# Reshaping a minibinder against a Bacillus 3-oxoacyl-ACP synthase

The starting design was a helical minibinder of 93 residues, modelled with its third, fourth and fifth helices against a 3-oxoacyl-ACP synthase from Bacillus. The target sequence may represent a single domain of that protein.

Target sequence: MIQEQTKIPRPILTQDAKERIENKLLISYLGEEEVLLTYYKDGYLYKNYITVADINPLNKTITCTDVVFHNQRMFKFGDVVEVE

Starting design: SSYSRLEKEFKKAAKFVNLSPESKKGFEVFIEAIKKPSISSKTFRKNTNALASFYKAVSSDKKYSKLGSSMLRFLKKNAKESDAKSFIKLLRQ

Co-folded model of the target and the binder:
Amino acid sequence: MIQEQTKIPRPILTQDAKERIENKLLISYLGEEEVLLTYYKDGYLYKNYITVADINPLNKTITCTDVVFHNQRMFKFGDVVEVE
Amino acid sequence: SSYSRLEKEFKKAAKFVNLSPESKKGFEVFIEAIKKPSISSKTFRKNTNALASFYKAVSSDKKYSKLGSSMLRFLKKNAKESDAKSFIKLLRQ
């Protein structure tokens, strides 16, 4: 049965997709390059233009600065679905 | 000048964090890098494991874990980009 609610389960990413995401996040961090971040939260996908201000490879988190509003947000690596 | 406060913070952390011999080597390499400031590709690649050991020791300590982010930002700015990239990938593994 297809639910009319728009909530989705957490996407499962291939190993290749995870590696591409990591490389794009590293490029943004190292080069201060803007990227379009797609992340999963509470059943929904969201998209924001950001730069990666800090990375914690041990805790698997990133801190991002929103390109439009300049506020900072922290994301778990596992919540990132796509980087463009 | 902007790194003199960072040097003091890392020296303080090194007193209180229990550093293995390899982590102490990483600390010494990193402190010399701060003083210049810079780290050559040759020095970086020769000491990659020592620097990683120091990063992990500091980043795992509750009181000093923010210095891990400061170390990465220093390397991002003052090391060759390919070396900083390889270092961050090493830490993830």
């Amino acid at each position: 049965m297809i639910q009319e609610q728009t909530k989705i389960p957490r996407p499962i990413l291939t190993q290749d997709a995870k590696e591409r995401i990591e490389n794009k996040l590293l490029i943004s961090y190292l080069g201060e390059e803007e990227v379009l971040l797609t992340y999963y939260k509470d059943g929904y996908l969201y998209k924001n233009y950001i730069t990666v201000a800090d990375i914690n490879p041990l805790n698997k988190t990133i801190t991002c600065t929103d390109v439009v509003f300049h506020n900072q947000r922290m994301f778990k690596f596992g919540d990132v679905v796509e980087v463009e | 000048s902007s790194y003199s406060r960072l040097e003091k913070e890392f020296k303080k952390a090194a007193k209180f964090v229990n550093l293995s011999p390899e982590s102490k080597k990483g600390f010494e390499v990193f402190i010399e890098a701060i003083k210049k400031p810079s780290i050559s590709s040759k020095t970086f690649r020769k000491n990659t494991n020592a620097l990683a050991s120091f990063y992990k020791a500091v980043s795992s300590d509750k009181k000093y874990s923010k210095l891990g982010s400061s170390m990465l930002r220093f390397l991002k700015k003052n090391a060759k980009e390919s070396d900083a990239k390889s270092f961050i990938k090493l830490l993830r593994q």

Binder helices 4 and 5 lay along a target helix bearing Leu26, Tyr29 and Leu30, and reached across to the target's Ile55 and Pro57. Helix 3 met the neighbouring target Leu58. Around these nonpolar contacts, the binder's Arg73, Lys76 and Arg92 formed salt bridges with the target's Asp54, Glu32 and Glu22, respectively.

Nothing was measured in the laboratory: every structure was computed, and every outcome was judged from the predicted interface. Each variant was built from and compared with the best design so far, the incumbent, which at first was the starting design.

## Variant 1: L72F

The binder's Leu72, in helix 4, rested against the target's Ile55 and Pro57. With phenylalanine there, the design ranked far lower and was discarded. The model could not place it reliably on the target. A rigid aromatic ring was probably too bulky for the space leucine occupied.

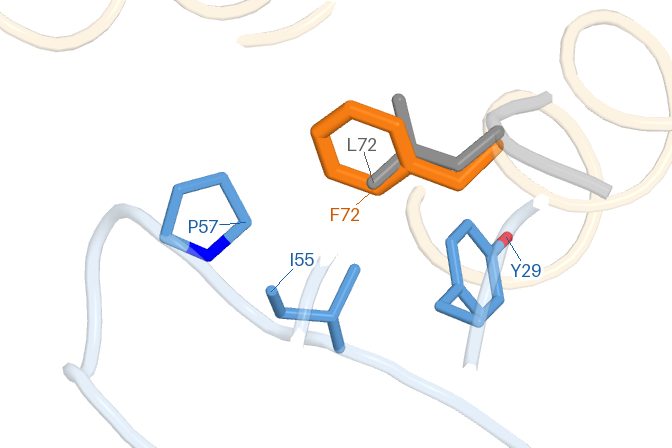
L72F is overlaid on the earlier pose near target Tyr29, Ile55 and Pro57, with the old side chain gray, the new one orange and target residues blue. Each close-up shows one of several predicted models, with close polar atoms joined by dashes; the discussion ignores those that don't recur across predictions.

## Variant 2: K89Y

Lys89, in binder helix 5, hydrogen-bonded to the target's Asn23 and lay against its Leu26. The tyrosine variant was less likely to bind, by the model, and was dropped. Its pose was uncertain, but tyrosine may have been unable to copy lysine's combination of a flexible nonpolar stem and a polar tip.

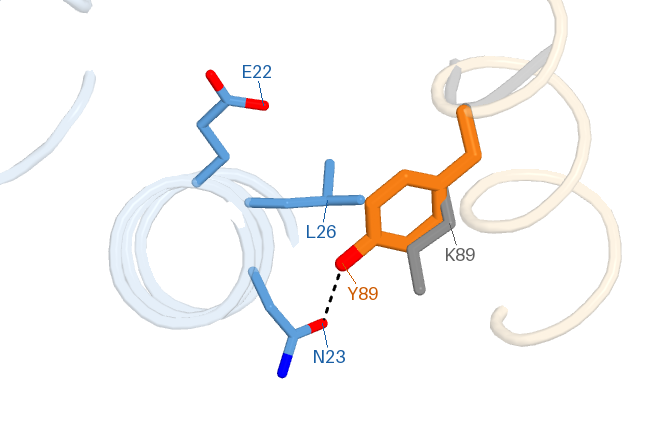
K89Y is shown beside target Glu22, Asn23 and Leu26.

## Variant 3: K76M and K89A

The binder's Lys76, in helix 4, touched the target's Tyr29, Leu30 and Glu32, hydrogen-bonding to the Tyr29 backbone and pairing with the Glu32 charge. It became methionine, while binder Lys89, the partner of target Asn23 and Leu26, became alanine. The pair was expected to reduce affinity and was not kept. No dependable pose emerged. Both substitutions removed an amino group that had made polar contacts, so either could have been responsible.

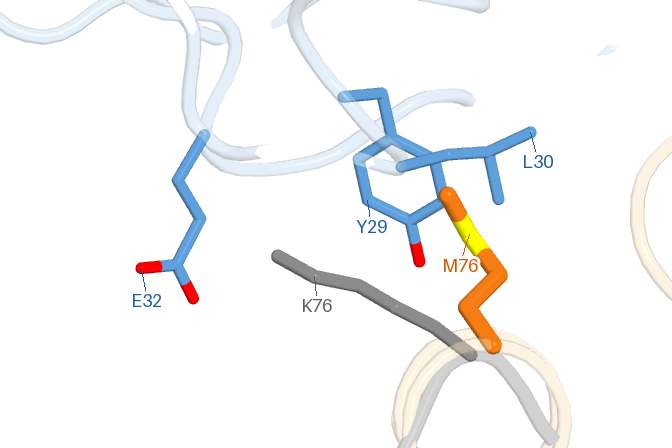
K76M is overlaid on the earlier pose near target Tyr29, Leu30 and Glu32.

## Variant 4: V17I and K85E

Val17 sat in a binder loop with no consistent target contact, while Lys85, in helix 5, leaned on the target's Leu30. Changing them to isoleucine and glutamate ranked far lower, and the incumbent stood. The model found no convincing arrangement of the complex. A carboxylate beside a nonpolar patch was a plausible cause, although an effect of Ile17 on the binder's fold could not be excluded.

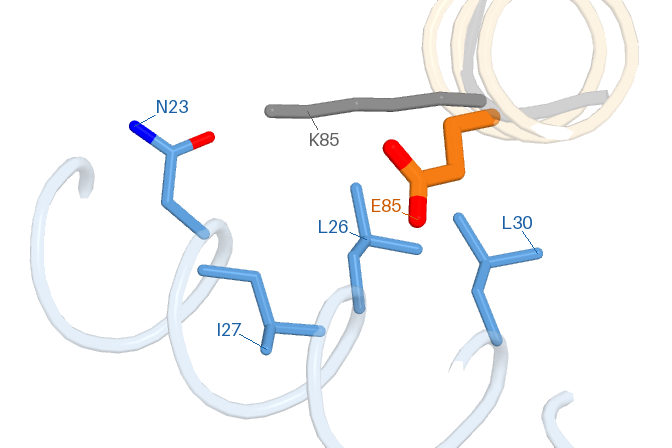
K85E is overlaid on the earlier pose near target Asn23, Leu26, Ile27 and Leu30.

## Variant 5: R73K and K85M

The binder's Arg73, in helix 4, made a backbone hydrogen bond with target Tyr29 and a salt bridge with target Asp54. It became lysine, and binder Lys85, beside target Leu30, became methionine. This variant was more likely to bind, by the model, and became the incumbent.

Met85 covered the target's Leu26 as well as Leu30, whereas Lys73 only grazed its Tyr29, Ala53 and Asp54. Binder Ser69 gained a hydrogen bond to Asp54, and binder Ile88 lost contact with target Ile55. An uncharged, flexible side chain plausibly suited the two leucines, but this comparison alone could not divide the credit.

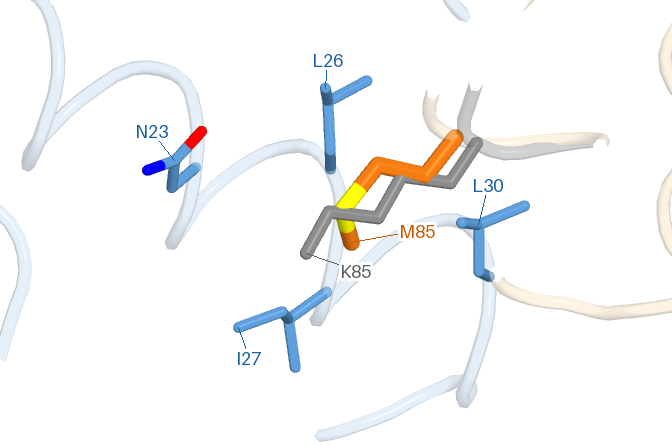
K85M is shown with target Asn23, Leu26, Ile27 and Leu30.

## Variant 6: K80G

Lys80 lay in a binder loop and made no lasting contact with the target. Glycine left the ranking essentially unchanged and was not adopted. It made no contact either, and the loop apparently tolerated the loss of a side chain.

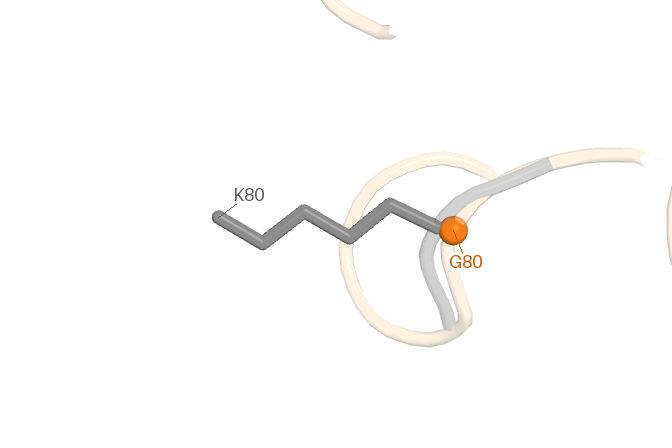
K80G is shown with no target residue close enough to be drawn.

## Variant 7: K73N and K76I

The binder's Lys73, lightly touching target Tyr29, Ala53 and Asp54, became asparagine. Binder Lys76, which engaged target Tyr29, Leu30 and Glu32, became isoleucine. The model expected a large reduction in affinity, and the variant was rejected. Its placement was too uncertain to read contacts from. Isoleucine could supply neither the hydrogen bond nor the salt bridge of Lys76, a likely cost, though Asn73 may have contributed.

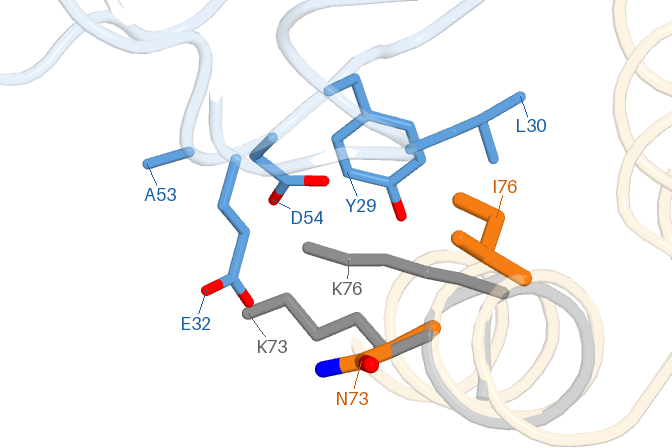
K76I and K73N are overlaid on the earlier pose near target Tyr29, Leu30, Glu32, Ala53 and Asp54.

## Variant 8: K12E

Lys12, in binder helix 1, had no regular contact with the target. Reversing its charge produced a design that ranked higher and took over as incumbent. Glu12 also stayed clear of the target, so the contacts did not explain the gain. An indirect effect on this lysine-rich binder was possible.

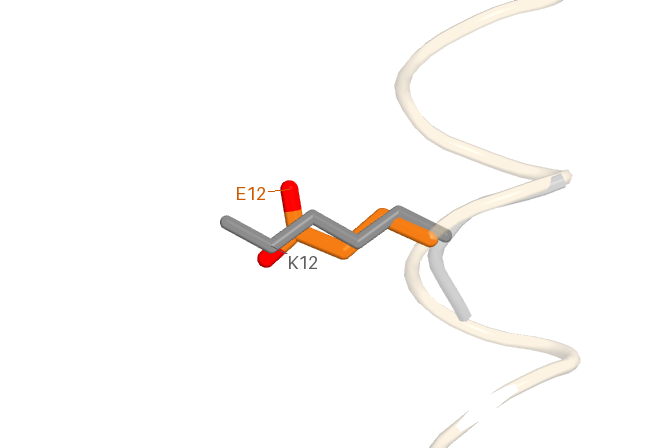
K12E is shown with no target residue within drawing range.

## Variant 9: E81L

The binder's Glu81, in helix 5, rested on the target's Leu30. With leucine in its place, the design was about as likely to bind, by the model, and Glu81 stayed. Leu81 kept the same contact, and binder Met85 additionally reached target Asn23. Extra hydrophobicity seemed to offer little here.

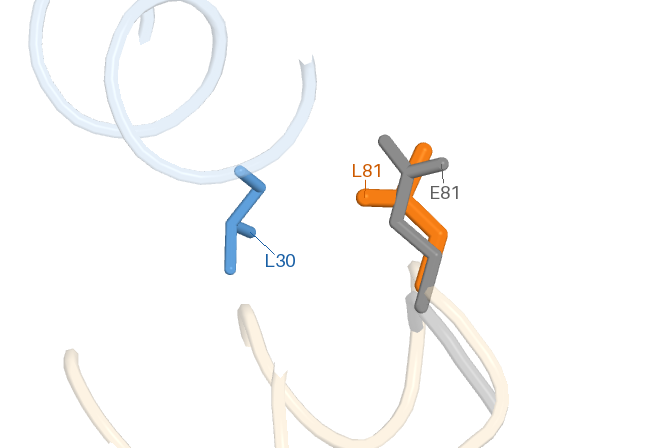
E81L is shown next to target Leu30.

## Variant 10: R92M

Arg92, in binder helix 5, lay against the target's Glu22 and Phe77 and formed a salt bridge with Glu22. Methionine was expected to enhance affinity, and this variant became the incumbent.

Met92 retained contact with both residues, added target Pro57 and made a backbone hydrogen bond with target Lys60. Binder Met85 also reached target Ile27. Fitting a nonpolar chain against proline and phenylalanine probably outweighed the lost salt bridge.

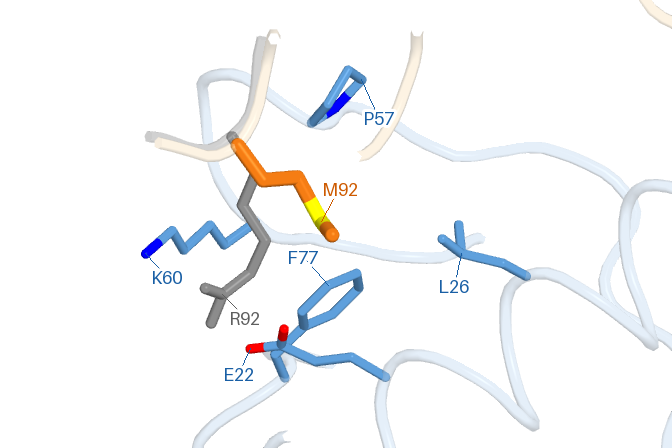
R92M is shown among target Glu22, Leu26, Pro57, Lys60 and Phe77.

## Variant 11: K76E

The binder's Lys76, still bonded to the target's Tyr29 backbone and Glu32 side chain, was changed to glutamate. The variant ranked far lower and was set aside. Glu76 kept only the contact with target Leu30 and brought a negative charge close to Glu32. Binder Lys73 gained a hydrogen bond to the target's Ala53 backbone, but this apparently could not offset replacing attraction with repulsion.

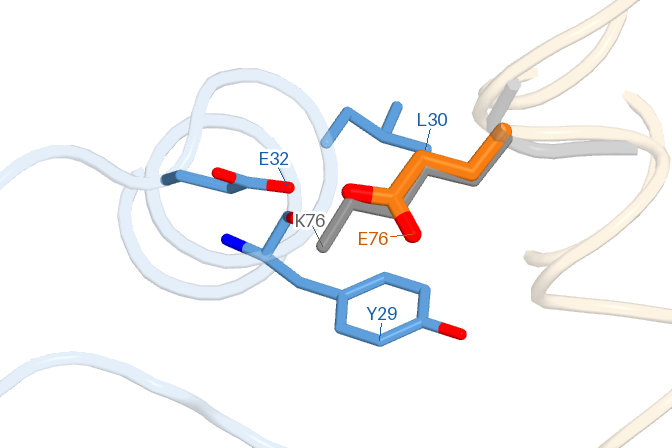
K76E is shown with target Tyr29, Leu30 and Glu32.

## Variant 12: L72Y

In the incumbent, binder Leu72 sat against target Pro57. Tyrosine made the design much less likely to bind, by the model, so leucine remained. Tyr72 still touched Pro57, but the binder's Tyr55 and Ile88 lost that residue, and its Lys56 lost target Leu58. As with phenylalanine, the ring seemed too large, here displacing the surrounding contacts.

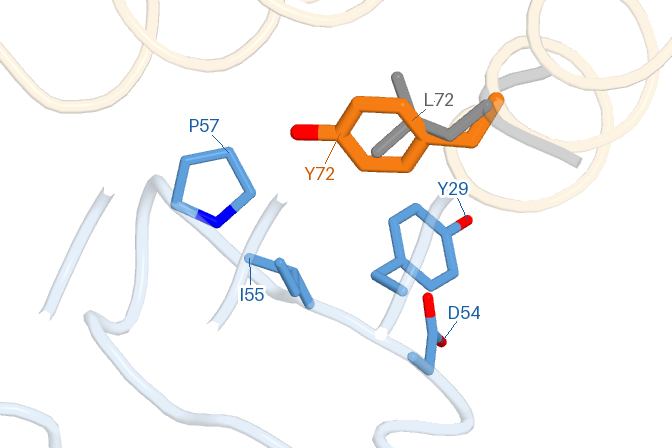
L72Y is shown near target Tyr29, Asp54, Ile55 and Pro57.

## Variant 13: K76W and I88L

Binder Lys76, the partner of target Tyr29, Leu30 and Glu32, became tryptophan. Binder Ile88, which spanned target Leu26, Tyr29 and Pro57 from helix 5, became leucine. Affinity was expected to fall sharply, and neither substitution was retained.

Trp76 spread over the target's Leu26, Tyr29, Leu30 and Ile55 without lysine's polar bonds, while Leu88 held only Pro57. The binder's Ser69 and Lys73 gained contacts with Tyr29, but its Glu81 and Met85 left Leu30, and Met85 traded target Ile27 for Asn23. The ring's new contacts apparently did not repay these losses, which could not be assigned to one substitution.

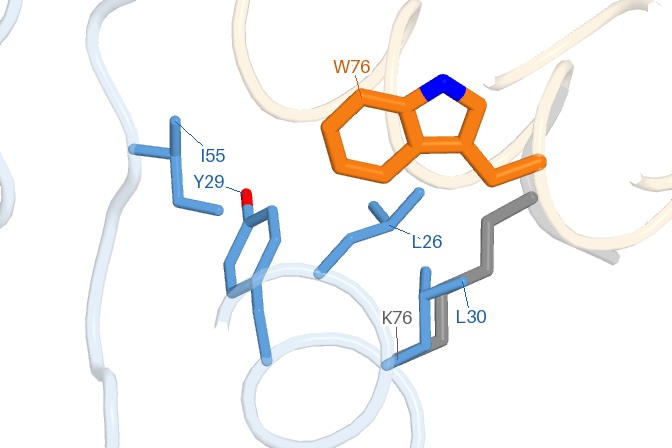
K76W is shown with target Leu26, Tyr29, Leu30 and Ile55, with the old binder overlaid on the new pose.

## Variant 14: K76M and E81K

Methionine replaced binder Lys76 at target Tyr29, Leu30 and Glu32, and lysine replaced binder Glu81 at target Leu30. This combination ranked far below the incumbent and was discarded.

Met76 made only nonpolar contacts, with target Leu26 and Leu30, and Lys81 merely brushed target Ile27. Binder Met85 shifted from Ile27 and Leu30 to target Asn23, binder Ile88 lost target Tyr29, and binder Lys89 gained a salt bridge to target Glu19. The helices may have slipped without the Lys76 anchor, although Lys81 could also have moved them.

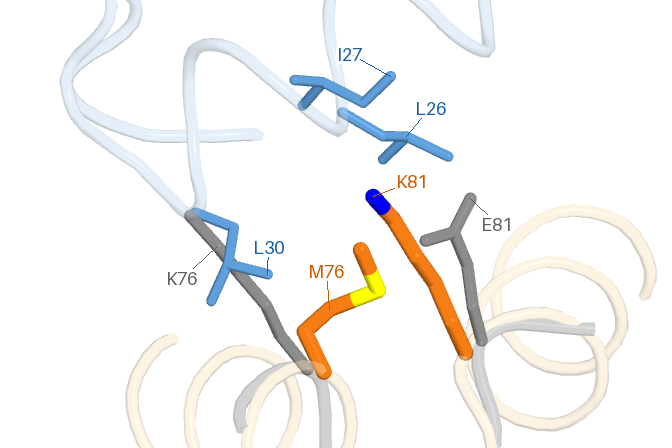
K76M and E81K are shown with target Leu26, Ile27 and Leu30, with the old binder overlaid on the new pose.

## Variant 15: K73R

Binder Lys73 only skimmed the target's Tyr29, Ala53 and Asp54. Restoring the original arginine made no appreciable difference to the ranking, and lysine was kept. Arg73 regained its salt bridge to Asp54 while binder Ser69 lost its hydrogen bond there, apparently an even exchange. This suggested that K85M had supplied the gain in variant 5.

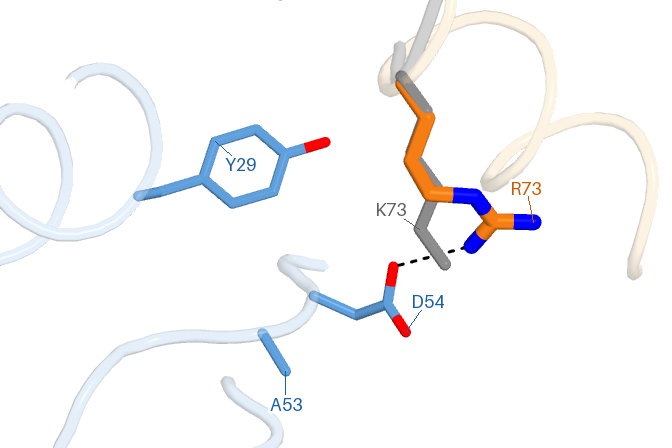
K73R is shown beside target Tyr29, Ala53 and Asp54.

## Variant 16: Y55I

The binder's Tyr55, in helix 3, lay across the target's Pro57 and Leu58. Isoleucine was expected to reduce affinity and was not carried forward. It made no sustained target contact, probably because the shorter, branched side chain could not reach the loop.

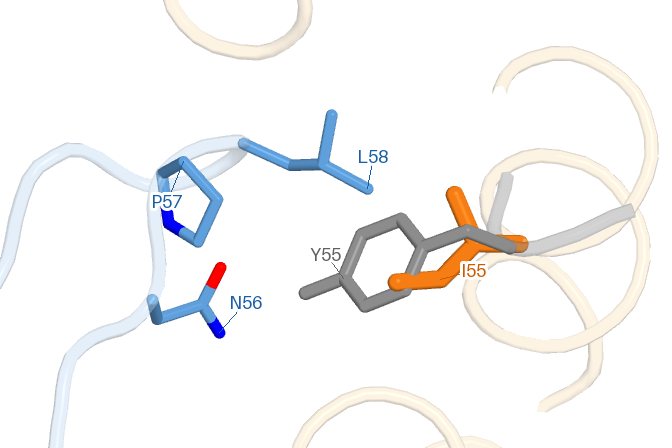
Y55I is shown near target Asn56, Pro57 and Leu58.

## Variant 17: S59L and L91N

Ser59, in binder helix 3, made glancing contact with target Leu58, and Leu91, in helix 5, rested on target Pro57. With leucine and asparagine in their respective places, the design was far less likely to bind, by the model, and the incumbent held.

Leu59 reached the target's Asn56 and Leu58, and Asn91 stayed by Pro57, but binder Tyr55 lost Leu58 and binder Leu72 lost Pro57. Crowding by Leu59, a polar amide in a nonpolar cluster, or both may have been responsible.

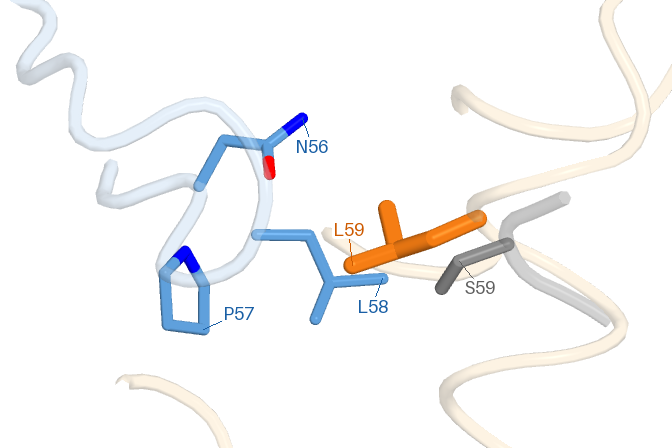
S59L is shown with target Asn56, Pro57 and Leu58.

## Variant 18: A84F

The binder's Ala84, in helix 5, was just within reach of target Leu30. Phenylalanine ranked far lower and was rejected. Phe84 met the target's Tyr29 and Leu30, and binder Leu91 gained target Leu58. However, the binder's Lys76, Met85 and Ile88 lost their packing with target Glu32, Ile27 and Tyr29, respectively. The ring probably acted as a wedge.

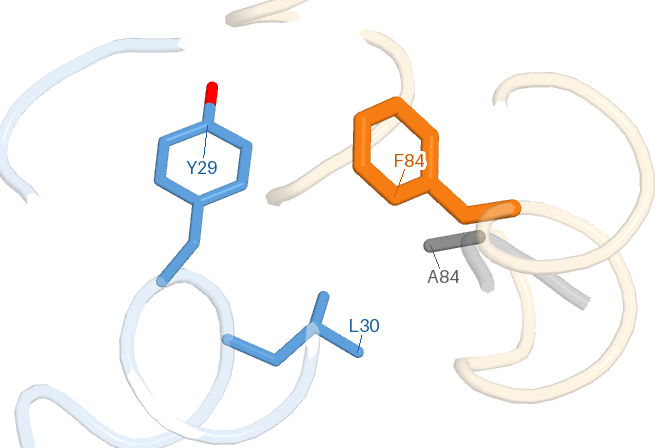
A84F is shown against target Tyr29 and Leu30.

## Variant 19: A84V

The same binder alanine, at the fringe of target Leu30, was changed to valine. Expected affinity stayed about level, and alanine was retained. Val84 made fuller contact with Leu30, while binder Met85 lost target Ile27. The position seemed to have room for a modest enlargement, without benefiting from it.

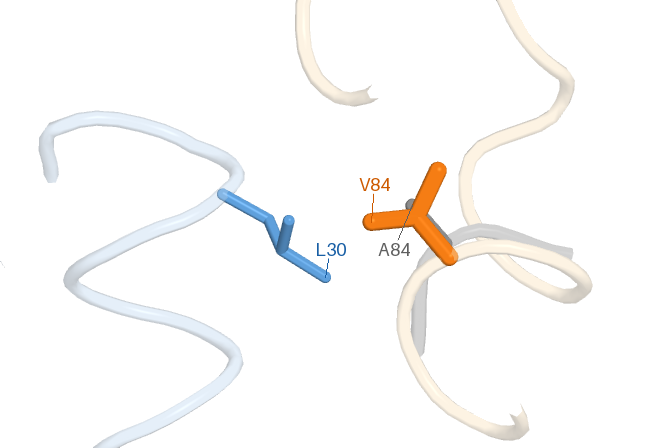
A84V is shown beside target Leu30.

## The final design: K12E, R73K, K85M and R92M

The best design overall was variant 10. It ranked far higher than the starting design, and its interface was predicted with confidence.

Final sequence: SSYSRLEKEFKEAAKFVNLSPESKKGFEVFIEAIKKPSISSKTFRKNTNALASFYKAVSSDKKYSKLGSSMLKFLKKNAKESDAMSFIKLLMQ

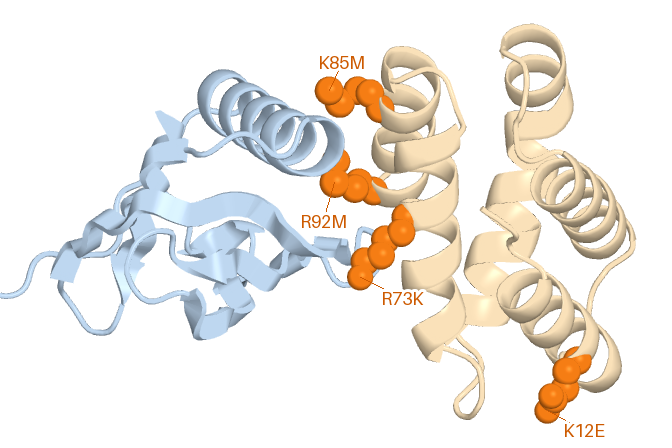
The whole final complex is shown with the target pale blue, the binder pale orange and the side chains that differ from the start as orange spheres.

## What this target wants from a binder

The predictions favored nonpolar side chains of fitting size on two adjoining target surfaces. Along the helix bearing Leu26, Ile27, Tyr29 and Leu30, these were the binder's Met85 and Ile88. Around the Pro57 and Leu58 loop, they were the binder's Leu72, Ile88, Leu91 and Met92, with the long aromatic Tyr55 reaching in from helix 3. Ile88 and Leu91 were never varied alone, so their case rested mainly on their contacts.

The model also favored particular polar contacts. Binder Lys76 joined the target's Tyr29 backbone and Glu32, and every variant that replaced it ranked lower, though only K76E tested it alone. Binder Lys89, bonded to target Asn23, was preferred to tyrosine. Other salt bridges appeared dispensable: lysine and arginine served equally at binder position 73, and methionine outranked arginine at 92. Binder positions 80 and 81 tolerated glycine and leucine, and Glu12 was favored for reasons the contacts did not reveal.

The predictions argued against aromatic rings at binder positions 72 and 84, a negative charge facing target Glu32, and isoleucine in place of binder Tyr55. They favored added nonpolar contact where it left the neighbouring contacts in place.